# Antibody substitutions against the archaeal UPF0235 protein IH630_05350

Target sequence: MPRARDGYTQPTTGGCLIWIDASPGASKTETTGVNQWRKALQIKIAAQPKEGEANEELVRFISEALSIPRKGIEIVSGHRSSSKVIMVPMTEERVLRIFGE

Starting Fv, numbered sequentially along each chain: VH: EVQLQESGPSLVKPSQTLSLTCSVTGDSVTSSWWSWIRKFPGNKLEYMGYIGYDGSTYYHPSLKSRISITRDTSKNQYYLQLNSVTTEDTATYYCASGTGSVWGAGTTVTVSS VL: DIVLTQSPATLSVTPGDSVSLSCRASQSISILVHWYQQKSHESPRLLIKYLMFLNSGIPSRFSGSGSGTDFTLSINSVETEDFGMYFCQQQYQDPQTFGGGTKLEIK

All structures described here, and every gain or loss in binding, come from calculation rather than measurement.

## Trial 1: heavy Tyr53Gly

Heavy Tyr53Gly was predicted to impair binding severely. In the starting design, which served as the first template, this CDR-H2 ring lay against target Ile68, Pro69 and Pro89. With glycine, the antibody could not be placed reliably. Those nonpolar target residues probably need a broad side chain to cover them, and glycine offers none.

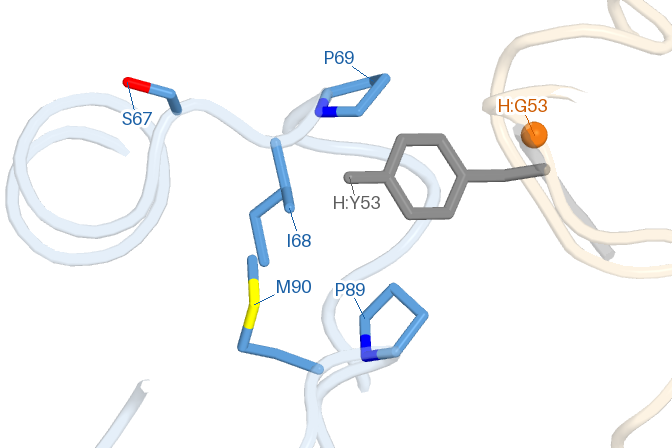
Heavy Tyr53Gly near target Ile68, Pro69 and Pro89, with the old side chain gray, the new residue orange and the target blue. Each close-up shows one of several predicted models, with close polar atoms joined by dashes; a bond that most other predictions lack is treated as absent in the text.

## Trial 2: heavy Tyr53Phe + light Leu32Gly + light Asp94Gln

Computed binding went down with heavy Tyr53Phe + light Leu32Gly + light Asp94Gln. Phenylalanine still covered target Pro69 and Pro89 but exchanged Ile68 for Gly72. Light Gln94 met target Thr13, as aspartate had. In CDR-L1, glycine gave up the leucine's contacts with target Gln10 and Thr12, and elsewhere heavy Tyr50 lost its hydrogen bond to the target Thr13 backbone. The missing leucine is a plausible cause, though it was not removed alone.

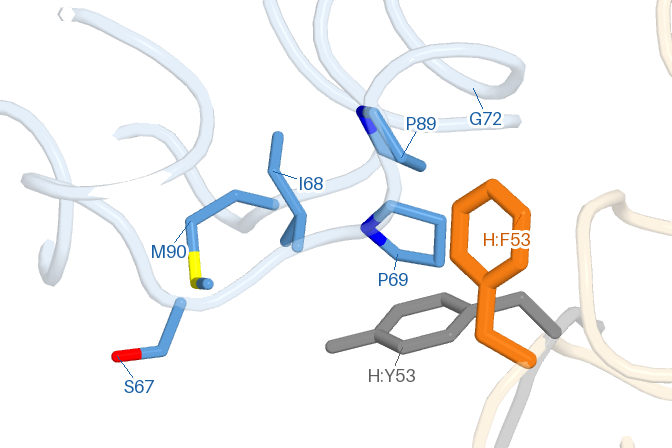
Heavy Tyr53Phe beside target Ile68, Pro69, Gly72 and Pro89.

## Trial 3: heavy Ser31Tyr + light Ser30Thr + light Leu32Pro

Heavy Ser31Tyr + light Ser30Thr + light Leu32Pro underperformed the template in silico. Both light substitutions preserved their contacts, Thr30 hydrogen-bonding to target Gln10 and Pro32 resting against Gln10 and Thr12. In CDR-H1, serine had touched target Lys71 and made a backbone hydrogen bond with Gly72. Tyrosine reached target Pro69 and Lys71 but lost that bond. Heavy Tyr53 also came away from target Pro69, suggesting that the new ring crowded it.

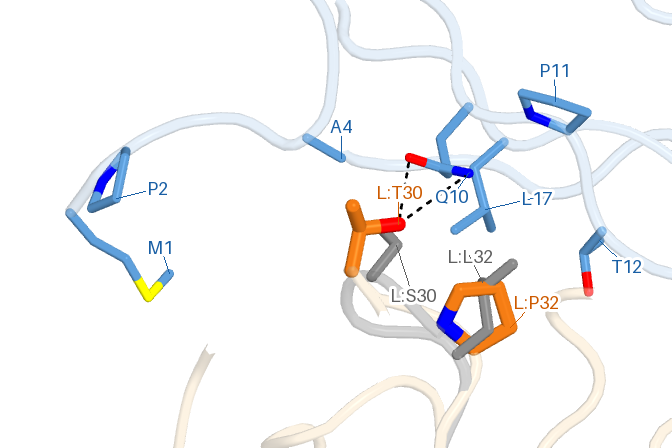
Light Leu32Pro and Ser30Thr near target Gln10, Pro11 and Thr12.

## Trial 4: heavy Ser31Thr + light Tyr50Arg + light Asp94Ser

The calculation strongly disfavored heavy Ser31Thr + light Tyr50Arg + light Asp94Ser. No trustworthy complex emerged, so only the old contacts offer clues. Heavy Ser31 had adjoined target Lys71 and Gly72, light Asp94 had touched Thr13, and light Tyr50 in CDR-L2 had covered Leu17 and Val76. A charged arginine would suit that last, hydrophobic pair poorly, although its share of the loss is unknown.

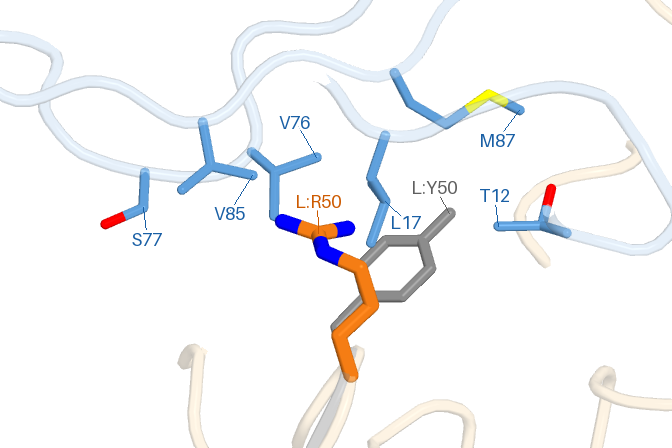
Light Tyr50Arg, laid onto the template's pose, near target Thr12, Leu17 and Val76.

## Trial 5: heavy Asp27Glu + light Lys49Asp + light Asp94Lys

Heavy Asp27Glu + light Lys49Asp + light Asp94Lys was expected to reduce affinity greatly, and its binding geometry was unresolved. Heavy Asp27 had only grazed target Lys71, whereas light Lys49, a framework residue, had formed a salt bridge with target Glu74. Aspartate there would turn attraction into repulsion. The second charge reversal, beside target Thr13, may also have contributed.

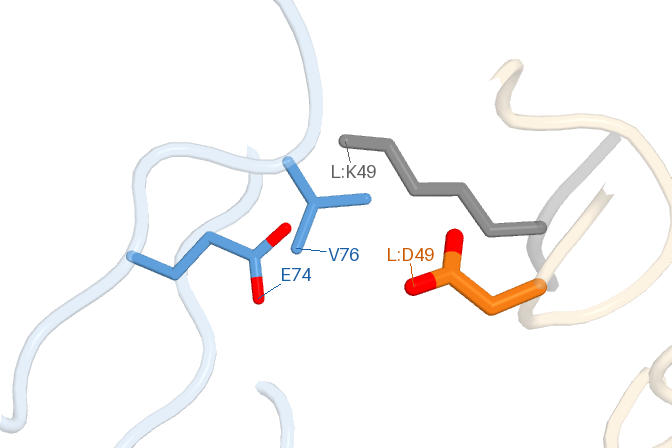
Light Lys49Asp beside target Glu74 and Val76.

## Trial 6: light Gln93Lys + light Gln96His

With light Gln93Lys + light Gln96His, both in CDR-L3, computed binding fell. Histidine reproduced the glutamine's hydrogen bond and packing with target Thr13, while lysine lost only a marginal contact with the same residue. More changed on the heavy chain, where Ser31 and Tyr50 lost their hydrogen bonds to target Gly72 and Thr13, respectively, and Tyr53 left Ile68. The local contacts do not explain these distant losses.

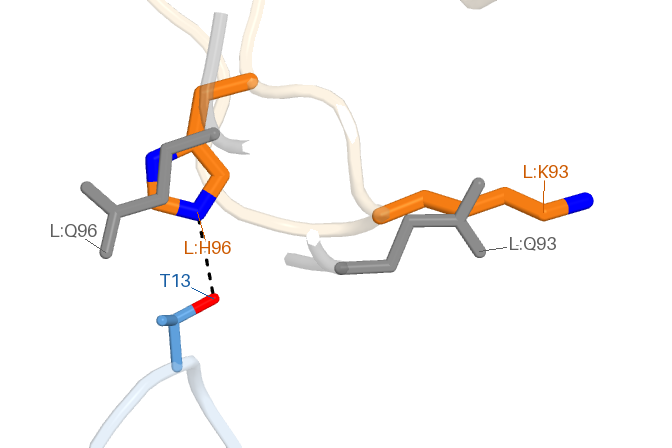
Light Gln96His and Gln93Lys around target Thr13.

## Trial 7: heavy Gly52Gln

Heavy Gly52Gln was predicted to improve binding, and the variant became the template. This CDR-H2 glycine had made no lasting contact, but glutamine reached the backbone of target Gly14 and hydrogen-bonded to it. A target glycine leaves its backbone accessible, so a long side chain with an amide tip is a natural partner. As the only substitution, it earns the credit, probably through that bond.

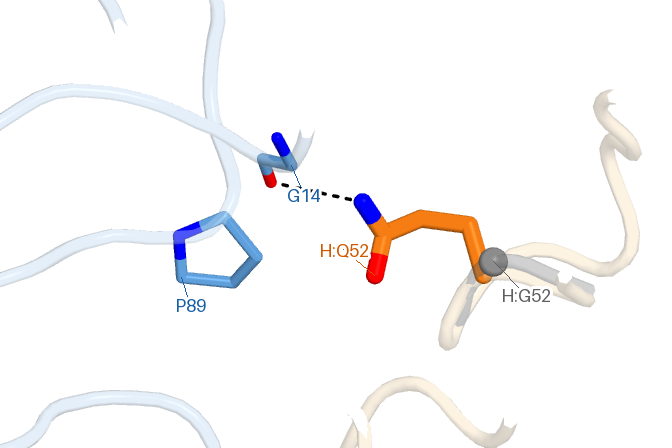
Heavy Gly52Gln near target Gly14 and Pro89.

## Trial 8: heavy Ser31Gly + light Leu32Met + light Gln91Val

Heavy Ser31Gly + light Leu32Met + light Gln91Val outperformed the template in silico, and all three were carried forward. Heavy Gly31 gave up contact with target Lys71 but kept the backbone bond with Gly72. The longer, flexible methionine retained target Gln10 and Thr12 and extended to Leu17. Light Val91 preserved its backbone's hydrogen bonds with target Thr13 and added bonding to Thr12.

Elsewhere, heavy Asp27 settled against target Lys71, heavy Thr99 against Glu74 and light Lys49 against Val76, while light chain contacts with target Pro2 disappeared. The gain may reflect a better overall fit and cannot be assigned to one substitution.

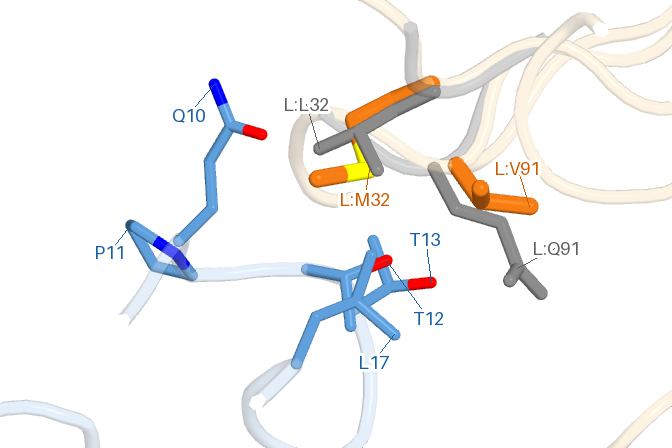
Light Leu32Met and Gln91Val near target Gln10, Thr12, Thr13 and Leu17.

## Trial 9: heavy Asp27Glu + light Val91Leu + light Tyr92Phe

The calculation disfavored heavy Asp27Glu + light Val91Leu + light Tyr92Phe. Glutamate still touched target Lys71, and light position 92 stayed peripheral. Leucine leaned against target Thr13 and remained bonded to it, but the backbone bond to Thr12 vanished. Light Ser30, Lys49 and Asp94 also lost contacts with target Gln10, Val76 and Thr13, respectively. The larger leucine may have nudged CDR-L3 out of position.

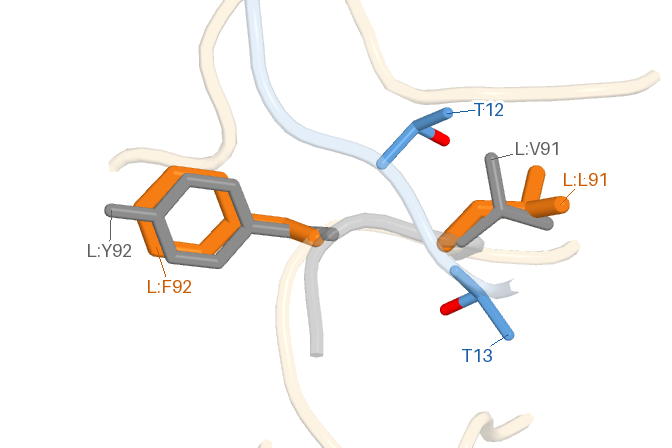
Light Val91Leu and Tyr92Phe beside target Thr12 and Thr13.

## Trial 10: heavy Ser32Thr + light Ser30Thr

Computed binding went up with heavy Ser32Thr + light Ser30Thr, and this variant took over as the template. Heavy Thr32, like the serine, only skimmed target Lys71 and Gly72. Light Thr30 actually lost the hydrogen bond to target Gln10. Meanwhile, heavy Asp27 progressed from simple contact to a salt bridge with target Lys71. The branched threonines may have adjusted the loops, but their own contacts do not account for the gain.

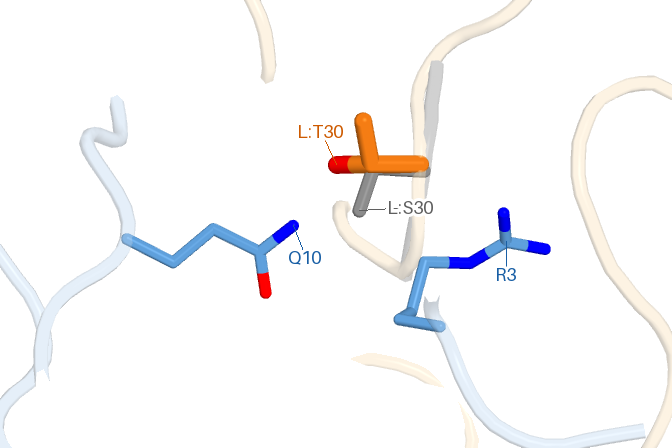
Light Ser30Thr near target Arg3 and Gln10.

## Trial 11: heavy Gly31Ile + heavy Thr99Tyr

A large drop in affinity was expected from heavy Gly31Ile + heavy Thr99Tyr. Isoleucine gained contact with target Pro69 and Lys71 but lost the backbone bond with Gly72, as tyrosine had in trial 3. In CDR-H3, Tyr99 kept the threonine's contact with target Glu74 and added Met87. Bulk at either site may have hindered close approach despite the extra surface covered.

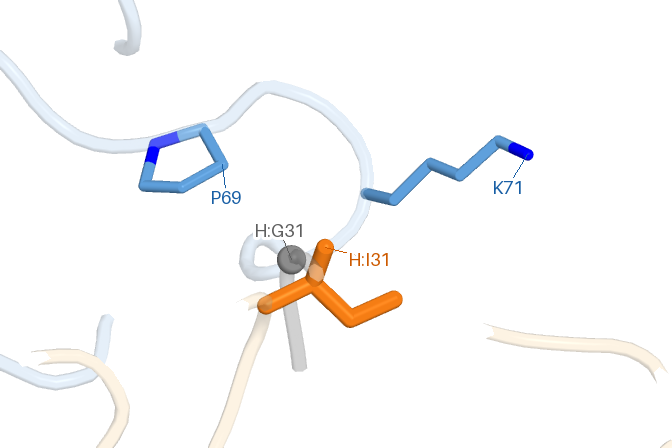
Heavy Gly31Ile beside target Pro69 and Lys71.

## Trial 12: light Tyr50Ser

Light Tyr50Ser was predicted to impair binding drastically. In the template, the tyrosine spanned target Thr12, Leu17 and Val76, and with serine no dependable arrangement was found. A short, polar side chain presumably cannot cover this largely hydrophobic surface. Unlike trial 4, this one tied the loss to light position 50 alone.

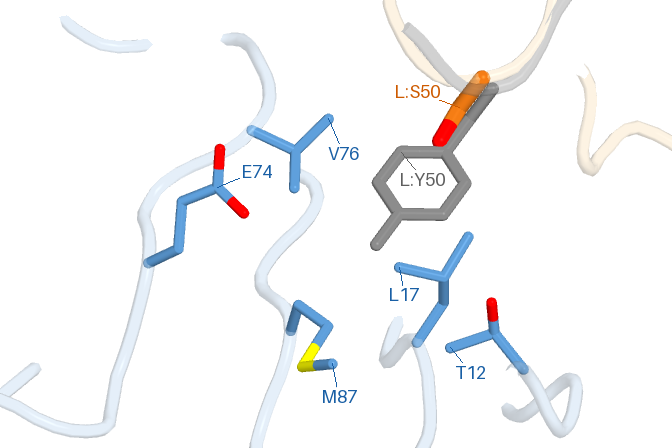
Light Tyr50Ser, laid onto the template's pose, near target Thr12, Leu17 and Val76.

## Trial 13: heavy Gly31Leu + heavy Tyr50Thr + light Tyr92His

Heavy Gly31Leu + heavy Tyr50Thr + light Tyr92His underperformed in silico. Leucine touched target Lys71 and kept the Gly72 backbone bond, so a larger residue here did not always break it. Light His92 remained marginal, and heavy Thr50 lost the tyrosine's faint contact with target Gly14. Heavy Gln52 no longer bonded to target Gly14, and heavy Thr99 left Glu74. Heavy Tyr50 may have supported the nearby glutamine, but this was not tested separately.

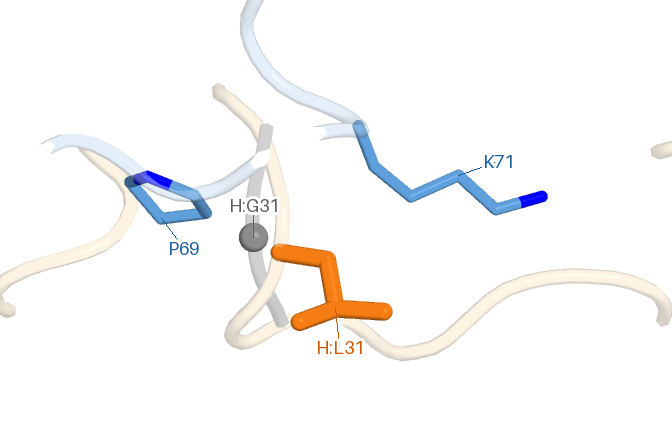
Heavy Gly31Leu beside target Pro69 and Lys71.

## Trial 14: light Ile31Val + light Tyr50Asn

Computed binding dropped steeply with light Ile31Val + light Tyr50Asn. Valine touched target Met1 in place of Trp19, and asparagine held only Val76, abandoning Thr12 and Leu17. The antibody shifted on the target. Heavy Tyr50 gained a hydrogen bond to the target Gly14 backbone, but heavy Gly31 lost its bond with Gly72, and light Met32 left Gln10 and Thr12. Shrinking both side chains probably loosened the light chain's hydrophobic hold.

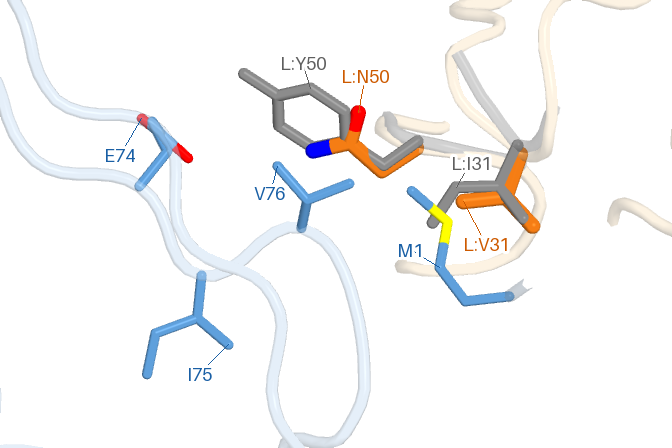
Light Tyr50Asn and Ile31Val, with the old binder laid onto the new pose, near target Met1, Glu74, Ile75 and Val76.

## Trial 15: light Tyr50Met

Light Tyr50Met was heavily disfavored by the calculation. Methionine maintained contact with target Leu17 and Val76 but missed Thr12. Hydrophobicity alone was therefore insufficient. Together with the serine, asparagine and arginine variants, this suggests that the site needs the breadth and rigidity of a ring, although no other aromatic residue was tried.

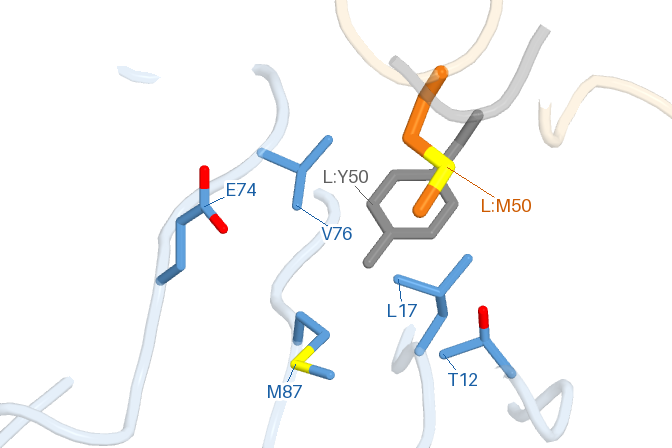
Light Tyr50Met near target Thr12, Leu17 and Val76.

## Trial 16: light Val91Ser

Light Val91Ser was expected to reduce affinity. Serine kept the backbone's bond to target Thr12 and the backbone pairing with Thr13. It added a side-chain hydrogen bond to target Thr12 and rested against Thr13, but its backbone no longer bonded to the Thr13 side chain. Since the leucine variant also lost a backbone bond, valine's compact, branched shape may hold the loop in a better position.

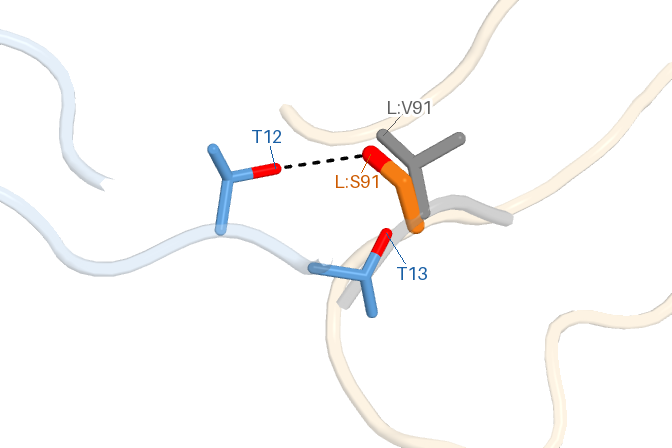
Light Val91Ser beside target Thr12 and Thr13.

## The final design and what the target wants

The best design was the template from trial 10, with predicted binding far better than at the start and a confidently modelled interface. It carried heavy Ser31Gly + Ser32Thr + Gly52Gln and light Ser30Thr + Leu32Met + Gln91Val.

Final sequences: VH: EVQLQESGPSLVKPSQTLSLTCSVTGDSVTGTWWSWIRKFPGNKLEYMGYIQYDGSTYYHPSLKSRISITRDTSKNQYYLQLNSVTTEDTATYYCASGTGSVWGAGTTVTVSS VL: DIVLTQSPATLSVTPGDSVSLSCRASQSITIMVHWYQQKSHESPRLLIKYLMFLNSGIPSRFSGSGSGTDFTLSINSVETEDFGMYFCQQVYQDPQTFGGGTKLEIK

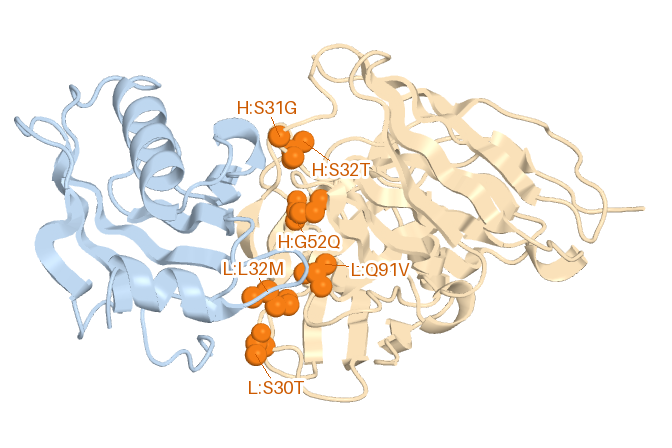
The final complex, with the target pale blue, the binder pale orange and side chains that differ from the start as orange spheres.

The predictions favor aromatic cover at two sites: heavy Tyr53 over target Ile68, Pro69 and Pro89, and light Tyr50 over target Thr12, Leu17 and Val76. Around the latter, the favored design placed hydrophobic light Met32, Ile31 and Phe53 against target Leu17, Trp19 and Val76, respectively.

Along the target's Thr12 to Gly14 loop, they favor hydrogen bonding from heavy Gln52, light Gln96 and the backbone of a compact light Val91, with heavy Trp33 alongside. On weaker evidence from combined substitutions, they favor a small heavy residue 31 next to target Gly72, acidic heavy Asp27 opposite Lys71 and basic light Lys49 opposite Glu74.

The calculations argue against removing either ring or replacing light Val91 with serine and, less certainly, against reversing the charge at light 49 or adding bulk at heavy 31 and 99.